The target was a nucleotide-diphospho-sugar transferase domain-containing protein from Cyanophyceae, modelled with this sequence: MSLRGVLYCAIESPAYLEAAVVSAFALRQLEPELPITLITDLPLPISALRQQGIMVKPVEIPNQWRSPGGFASRLVKTSLPEFSDFEQTLYLDADVLPILPIHAIWSYLEADDLVMKPDVQAQIGQCDHIDEHEKQYTLKHCPPDTPHYNAGVMLWRRTPSTTALFQAWKAEWQVFRQHDQLAFVRALQTHPIPIVALPDFYNFPAHLLTATEIERNEVRLLHCLKGFVRVGRFRAIAERLMPESTERALSVLQQAA

The starting design was a 63-residue helical minibinder: MSELSKKMKRKADEIIEEKKDKLSKADLLKEVLTAMMVFYDSFNEDEKDVYDRLYDEYEEEKS

Here is the predicted structure of the unmutated complex.
Amino acid sequence: MSLRGVLYCAIESPAYLEAAVVSAFALRQLEPELPITLITDLPLPISALRQQGIMVKPVEIPNQWRSPGGFASRLVKTSLPEFSDFEQTLYLDADVLPILPIHAIWSYLEADDLVMKPDVQAQIGQCDHIDEHEKQYTLKHCPPDTPHYNAGVMLWRRTPSTTALFQAWKAEWQVFRQHDQLAFVRALQTHPIPIVALPDFYNFPAHLLTATEIERNEVRLLHCLKGFVRVGRFRAIAERLMPESTERALSVLQQAA
Amino acid sequence: MSELSKKMKRKADEIIEEKKDKLSKADLLKEVLTAMMVFYDSFNEDEKDVYDRLYDEYEEEKS
């Protein structure tokens, strides 16, 4: 079992598969030695990606888990320890773009076994765009000021406690089979573990990025929220900020740059 | 030809025969590749080459 590595997940959506590959090539450019695994149910050029040091793990998603909303990726995301070959795992959503080296991120595991950033909506009572039935269900079990975490960047050590938390997360997610983050909050109620706060520069909302932050070389992982992938903004940002790795990724996928 | 290779060829032939009149060539290739890719790590080098060539054809057809 390798010490450290990165997982990406792209299920059902060709656009998110492209985003994950673009992100993985950006990460490979910035971290030449870091193992990278991409979990997907979609066809891709497996040999070509493996020649670039990107391990492809194909998965089969049973039809009962496929929905028009495309949430089947959360079945995999709540099962990530089952797909990791690493003692220490960094998970990145497909819409998280590395723009600067991240090797210092691993030091946050010195404090405890799970590292995440508070969500921009930092308390569960602030969630206003998640299914109202799931929100009210969560509020029956958790006060409105319960911390809300962003699951787009997750760093953890394999332990019995982190493994059990993911198992509880999967069970909670299955109640609604929709969004993952309120299910994560519910799982923490029955499987509490300390969460080390990840700095903003390792999970930075792309819609808040300024020229000043780019000039200061402060942001390392850019989280392209708000459906940027589906509207073409993720690719545009990647072409601007990581042009060489983006060109290579698109060439391997046989898409015009 | 390995037993896996024979099984995958039979599966591919079944998909093609069942769906060739119902799907575009690109969608047919997508279904065949999806069925094959779960077993990619069990493939020998010749079988991996077959997958890779089918993937290249799929990309040509969908563009």

The site centred on the target's loop from Asp41 to Pro45, the helix after it carrying Ile46, Ser47 and Arg50, and nearby Pro58. The binder's second helix presented Lys30, Leu33, Met37, Tyr40 and its own Asp41 to this surface, and its third added Tyr51, Asp52, Tyr55 and Tyr58. All the complexes were computed, so both structures and binding outcomes are predictions rather than measurements. Each round started from the best design so far, the baseline.

Round 1 changed Glu59 to Met in the binder's third helix, where the glutamate only grazed the target's Leu253. The variant was a better predicted binder and became the baseline. Methionine made equally little contact, but the binder's Tyr55 gained a hydrogen bond to the backbone of Leu253. The benefit may have been indirect, through how the neighbouring tyrosine sat.

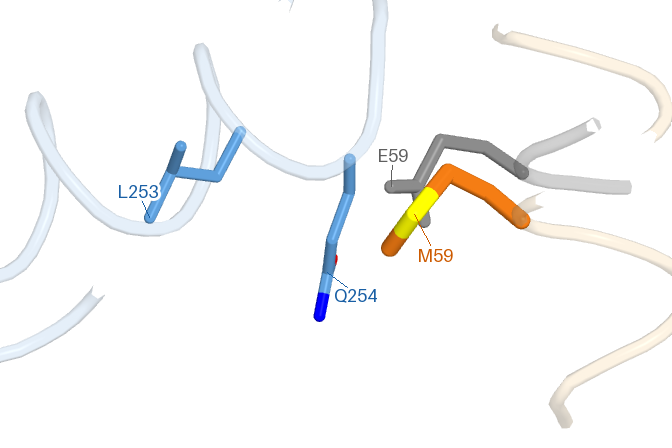
Glu59 to Met beside target Leu253 and Gln254, with the old side chain gray, the new one orange and target residues blue. Each close-up shows one of several predicted models, with close polar atoms joined by dashes; the description keeps to bonds found in a majority of the models.

Round 2 took Lys30 to Phe in the second helix, where the lysine lay against the target's Pro43. The modelled interface deteriorated sharply, and the binder could not be placed reliably. Aromatic rings often stack well on proline, but this position may have needed lysine's flexibility or charge.

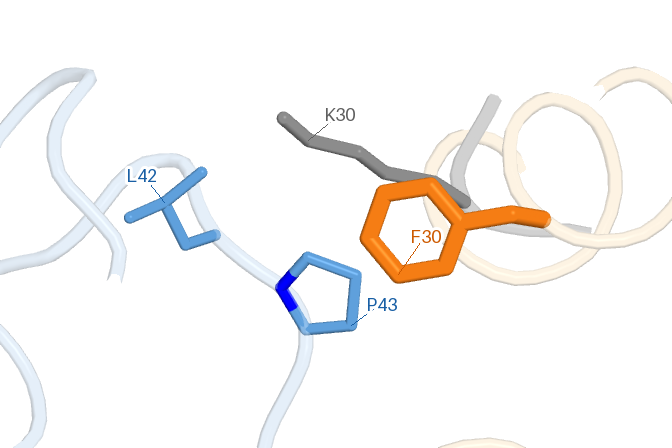
Lys30 to Phe, overlaid on the earlier pose, with target Leu42 and Pro43.

In round 3 the substitution was Met59 to Ala, trimming the side chain that brushed the target's Leu253. This gave a far poorer predicted binder with no dependable placement, so methionine stayed. Such a marginal contact did not explain so large a loss.

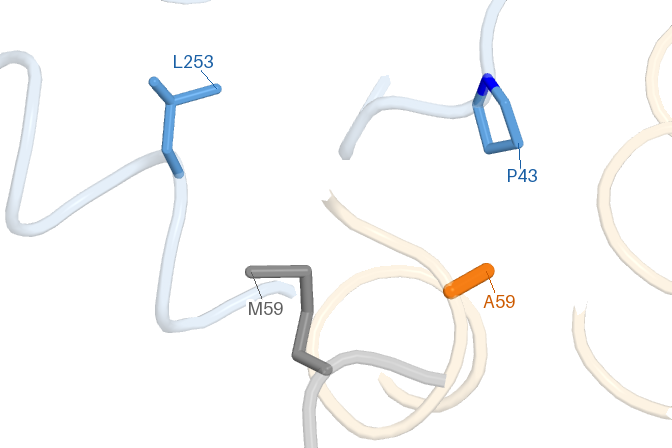
Met59 to Ala, overlaid on the earlier pose, with target Pro43 and Leu253.

Round 4 tried Tyr51 to Trp in the third helix. The tyrosine rested on the target's Ile46 and hydrogen-bonded to the backbone of Leu44. Predicted binding was much poorer, and no convincing complex emerged. The larger indole probably could not fit the same space while offering a donor where the hydroxyl had been.

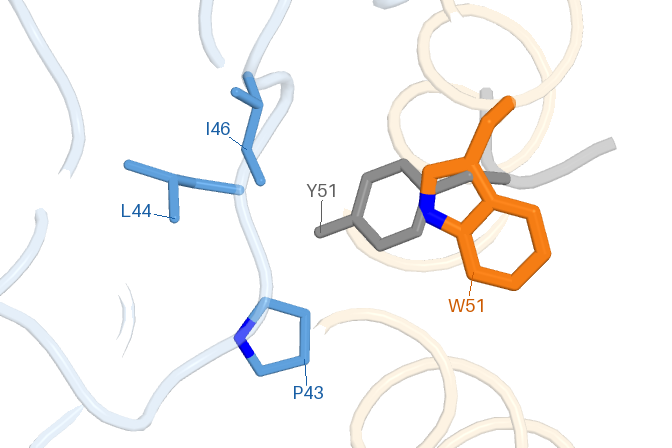
Tyr51 to Trp, overlaid on the earlier pose, with target Pro43, Leu44 and Ile46.

Next came Leu33 to His, at a second-helix position touching the target's Pro43. The modelled interface deteriorated badly, leaving the binder's position uncertain. A polar imidazole was presumably a poor replacement for an aliphatic group against the nonpolar proline ring.

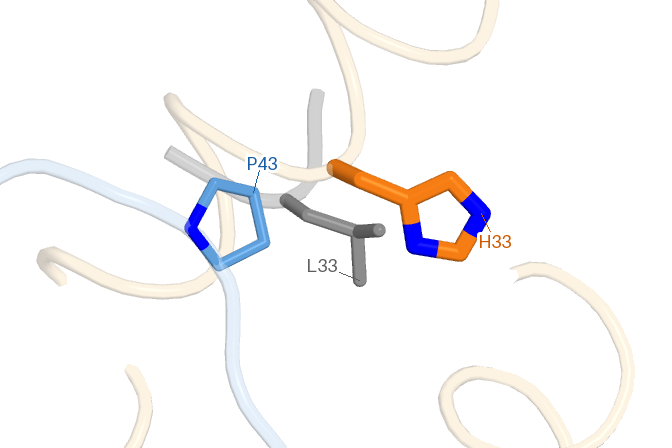
Leu33 to His, overlaid on the earlier pose, with target Pro43.

Round 6 changed Met37 to Ile. From the second helix, methionine reached across the target's Asp41, Leu42, Pro43 and Pro58. The result was a poorer predicted binder. Isoleucine kept Pro58 and picked up Ile46 but lost the loop residues, suggesting that a short, branched chain lacked the reach. Elsewhere, the binder's Met59 met target Gln254, while Tyr55 lost a contact with target Ala256.

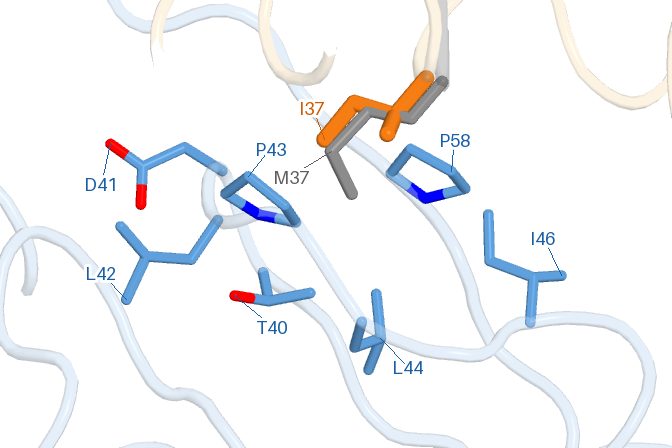
Met37 to Ile among target Asp41, Leu42, Pro43, Ile46 and Pro58.

Round 7 took Tyr40 to Leu, a turn further along, where tyrosine lay on the target's Ile46 and hydrogen-bonded to the Ser47 backbone. The modelled interface deteriorated greatly. Leucine touched target Ile46, Arg50 and Val56 but made no hydrogen bond. The binder's Met37 also lost target Asp41, and Tyr55 lost its bond to Leu253 and its contact with Ala256, so the ring may have helped seat both helices.

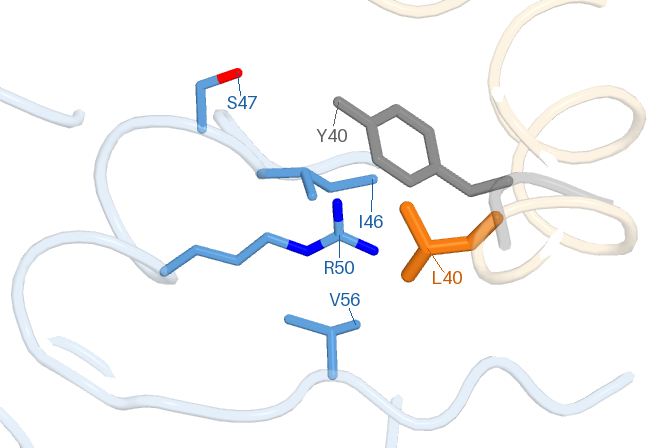
Tyr40 to Leu with target Ile46, Ser47, Arg50 and Val56.

Round 8 combined Tyr40 to Phe with Asp56 to Tyr. Tyr40 had its contacts with target Ile46 and Ser47, while Asp56, in the third helix, touched target Ala256 and hydrogen-bonded to its backbone. The modelled interface improved, and both substitutions entered the baseline. Phe40 lay against Ile46, Ser47 and Arg50. Tyr56 spanned the target's Pro45, Gln254, Gln255 and Ala256 and hydrogen-bonded to the Val252 backbone.

Around them, the binder's Asp52 gave up a hydrogen bond to Ser47, gaining one to the Ile46 backbone and a contact with Pro45. Binder Tyr55 lost Ala256, binder Tyr58 lost Pro43, and binder Lys48 came near the like charge of target Arg50. Tyr56 plausibly helped by bridging two target segments while Phe40 preserved an aromatic ring, but neither was tested alone, so the credit belonged to the pair.

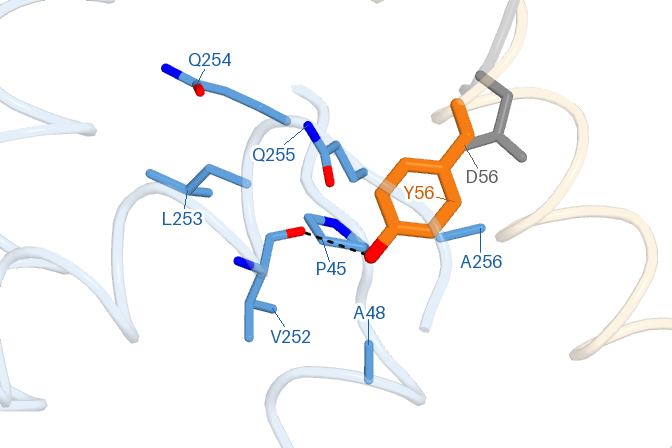
Asp56 to Tyr with target Pro45, Ala48 and Val252 through Ala256.

Round 9 changed Met37 to Arg, at the position spanning the target's Asp41 to Pro43 and Pro58. It was a far poorer predicted binder, with no well-defined docking. Although target Asp41 offered a possible partner, the cost of burying a charge among leucine and prolines probably dominated.

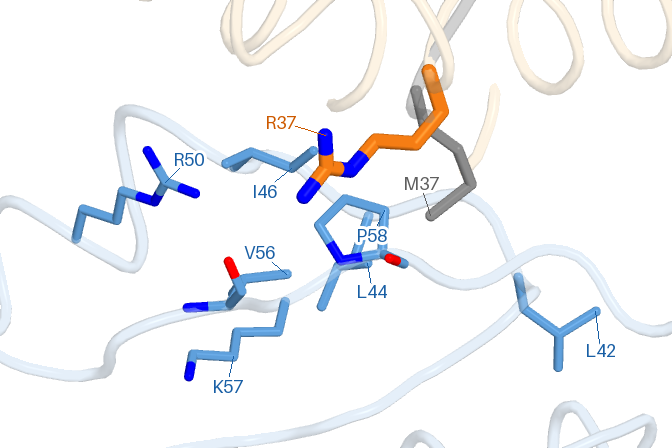
Met37 to Arg, overlaid on the earlier pose, with target Leu42, Ile46, Arg50 and Pro58.

Round 10 paired Met37 to Ile with Asp52 to Phe. Methionine covered the target's loop and Pro58; the third-helix aspartate touched target Pro45 and Ser47 and hydrogen-bonded to the backbones of Ile46, Ser47 and Ala48. The modelled interface deteriorated severely, and no trustworthy arrangement remained. Isoleucine had already hurt on an earlier baseline, and phenylalanine could not make those bonds, so both may have contributed.

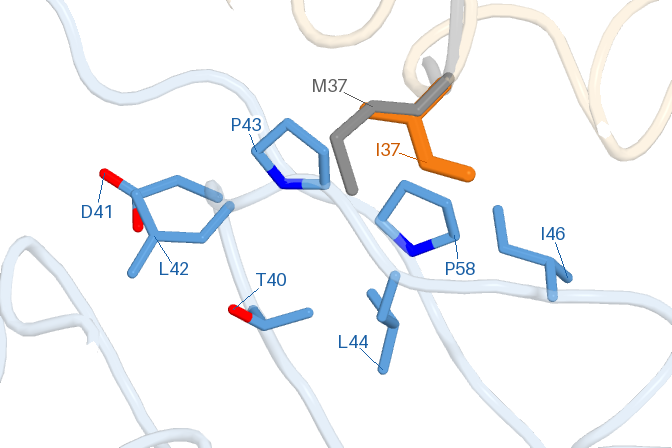
Met37 to Ile, overlaid on the earlier pose, with target Asp41, Leu42, Pro43 and Pro58.

In round 11, Tyr51 to Phe removed the hydroxyl that bonded to the target's Leu44 backbone and kept the ring that had met Ile46. Predicted binding was far poorer, and the binder had no clear position. Together with the tryptophan result, this suggested that a precisely placed hydrogen bond mattered here beyond aromatic packing.

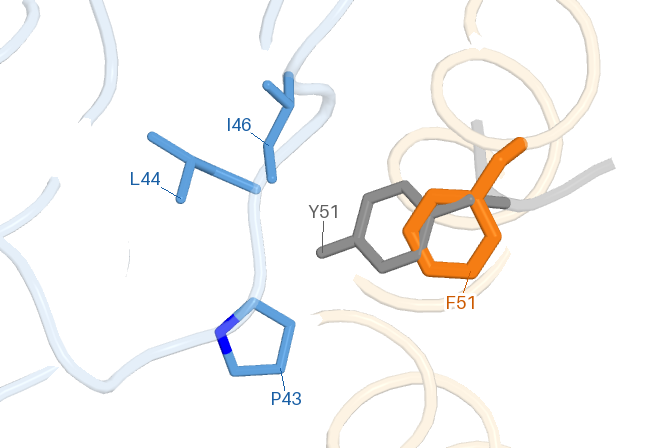
Tyr51 to Phe, overlaid on the earlier pose, with target Pro43, Leu44 and Ile46.

Round 12 made two third-helix substitutions, Asp52 to Val and Tyr55 to Leu. The aspartate held the target's backbone from Ile46 to Ala48, while the tyrosine covered Pro43, Leu44, Pro45 and Leu253 and bonded to the Leu253 backbone. The pair gave a much poorer predicted binder that could not be docked with confidence. Both positions lost their hydrogen-bonding groups, a likely cause, though this round could not separate their effects.

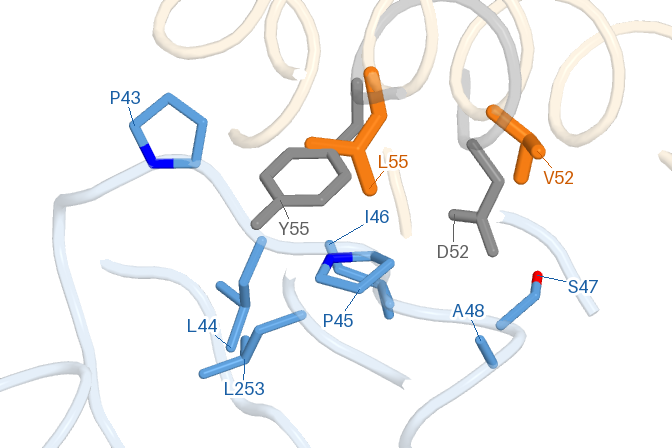
Asp52 to Val and Tyr55 to Leu, overlaid on the earlier pose, with target Pro43 through Ala48 and Leu253.

Round 13 changed Tyr55 to His, replacing the ring lying between the target's loop and Leu253. The modelled interface deteriorated steeply. Histidine kept Leu44, Pro45 and the backbone bond to Leu253, but no longer packed against Pro43 or Leu253, and the binder's Tyr51 lost its bond to Leu44. The larger ring seemed necessary to fill this space and support its neighbour.

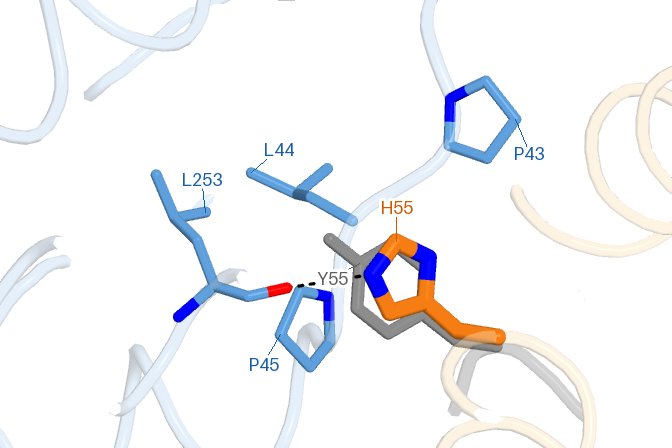
Tyr55 to His with target Pro43, Leu44, Pro45 and Leu253.

Round 14 tried Met37 to Phe, where methionine met the target's Asp41, Leu42, Pro43 and Pro58. This was a poorer predicted binder. Phenylalanine retained all those partners and added Thr40, Ile46 and Val56, so the contacts alone did not explain the result. A rigid ring may have fitted less comfortably than a flexible chain.

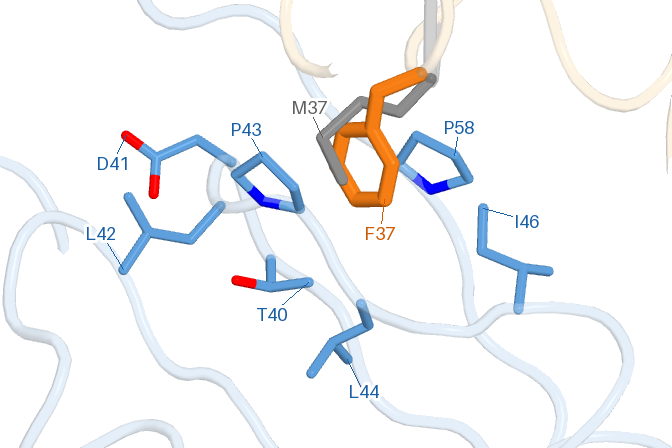
Met37 to Phe with target Thr40 through Leu44, Ile46 and Pro58.

Round 15 made Asp52 to Val on its own, at the carboxylate bonded to the target's Ile46, Ser47 and Ala48 backbones. The modelled interface deteriorated drastically, with no reliable complex to inspect. Aspartate had probably capped the exposed amides at the start of that target helix, which valine could not do.

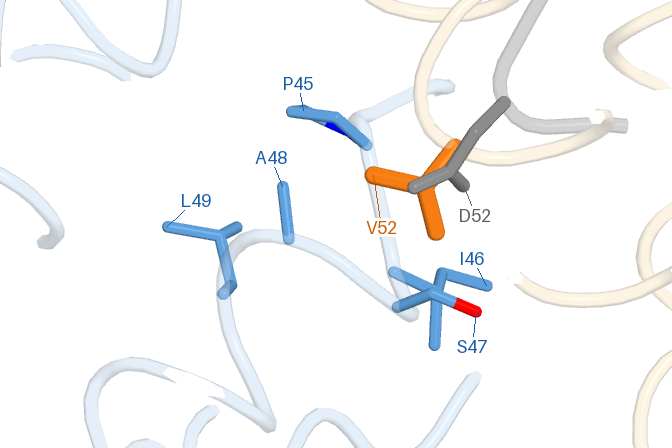
Asp52 to Val, overlaid on the earlier pose, with target Pro45 through Leu49.

Round 16 changed Ala12 to Val in the binder's first helix, where alanine had no persistent contact with the target. The variant was a better predicted binder and became the baseline. Valine made no lasting contact either, so the interface offered no explanation. Tighter packing within the binder was one possibility.

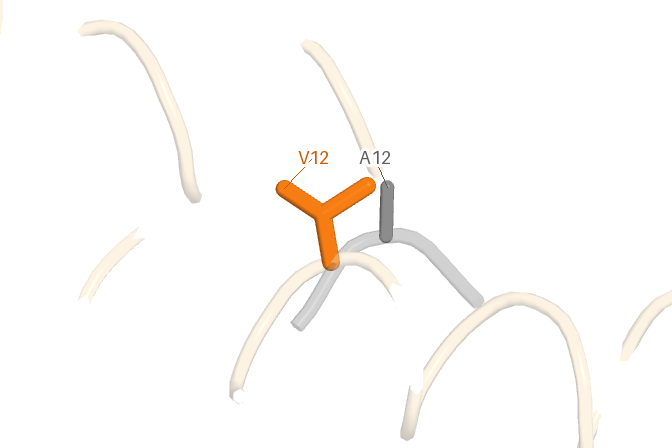
Ala12 to Val, with no target residue near enough to be drawn.

Round 17 took Met37 to Glu, again at the contact with the target's Asp41 to Pro43 and Pro58. A far poorer predicted binder resulted, its placement unresolved. A carboxylate would probably have been costly to bury here and may also have been repelled by target Asp41.

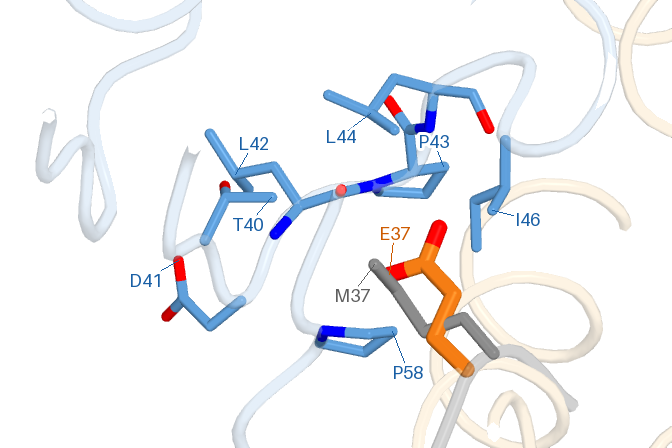
Met37 to Glu, overlaid on the earlier pose, with target Asp41, Leu42, Pro43 and Pro58.

Round 18 changed Leu33 to Val, shortening the side chain against the target's Pro43. Predicted binding was essentially unchanged, and the baseline kept leucine. Valine still touched Pro43, which, beside the histidine result, suggested that aliphatic character mattered more than exact length.

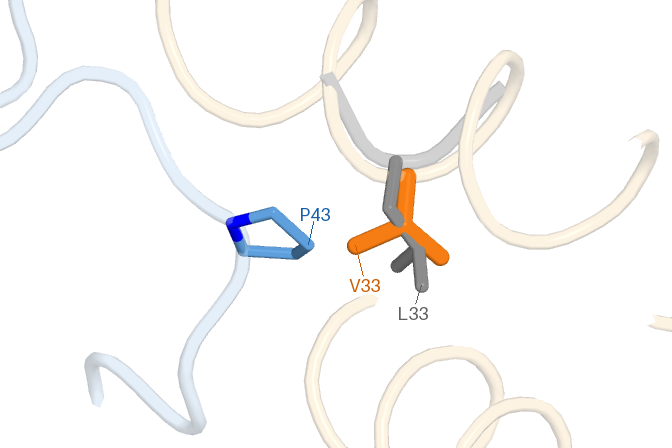
Leu33 to Val with target Pro43.

The best design came from round 16 and carried Ala12 to Val, Tyr40 to Phe, Asp56 to Tyr and Glu59 to Met. It was a far better predicted binder than the start, with a confidently modelled interface. Its sequence was: MSELSKKMKRKVDEIIEEKKDKLSKADLLKEVLTAMMVFFDSFNEDEKDVYDRLYYEYMEEKS

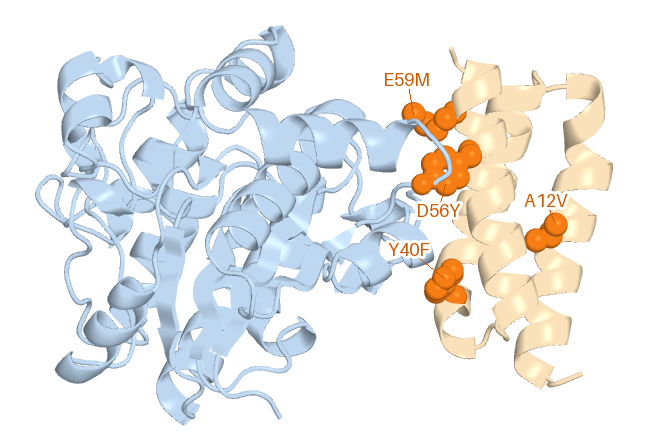
The whole final complex, with the target pale blue, the binder pale orange and side chains that differ from the start as orange spheres.

The predictions favoured a binder that covered the target's nonpolar surface around Pro43, Pro45 and Ile46 while hydrogen-bonding to exposed backbone. On the binder's third helix, that meant Tyr51 with its hydroxyl on Leu44, Asp52 at the start of the target helix, and Tyr55 bridging the loop and Leu253. Tyr56, favoured together with Phe40, made a similar bridge to Val252. On the second helix, the preferred set was Lys30, an aliphatic residue at 33, flexible Met37 and an aromatic ring at 40; the salt bridge from binder Asp41 to target Arg50 persisted but was never tested. Val12 and Met59 helped with little or no direct contact. The changes to avoid, by these predictions, were charge, branching or a ring at 37, phenylalanine at 30, histidine at 33, leucine at 40, smaller side chains at 55, alanine at 59, and loss of the hydrogen-bonding groups at 51 and 52.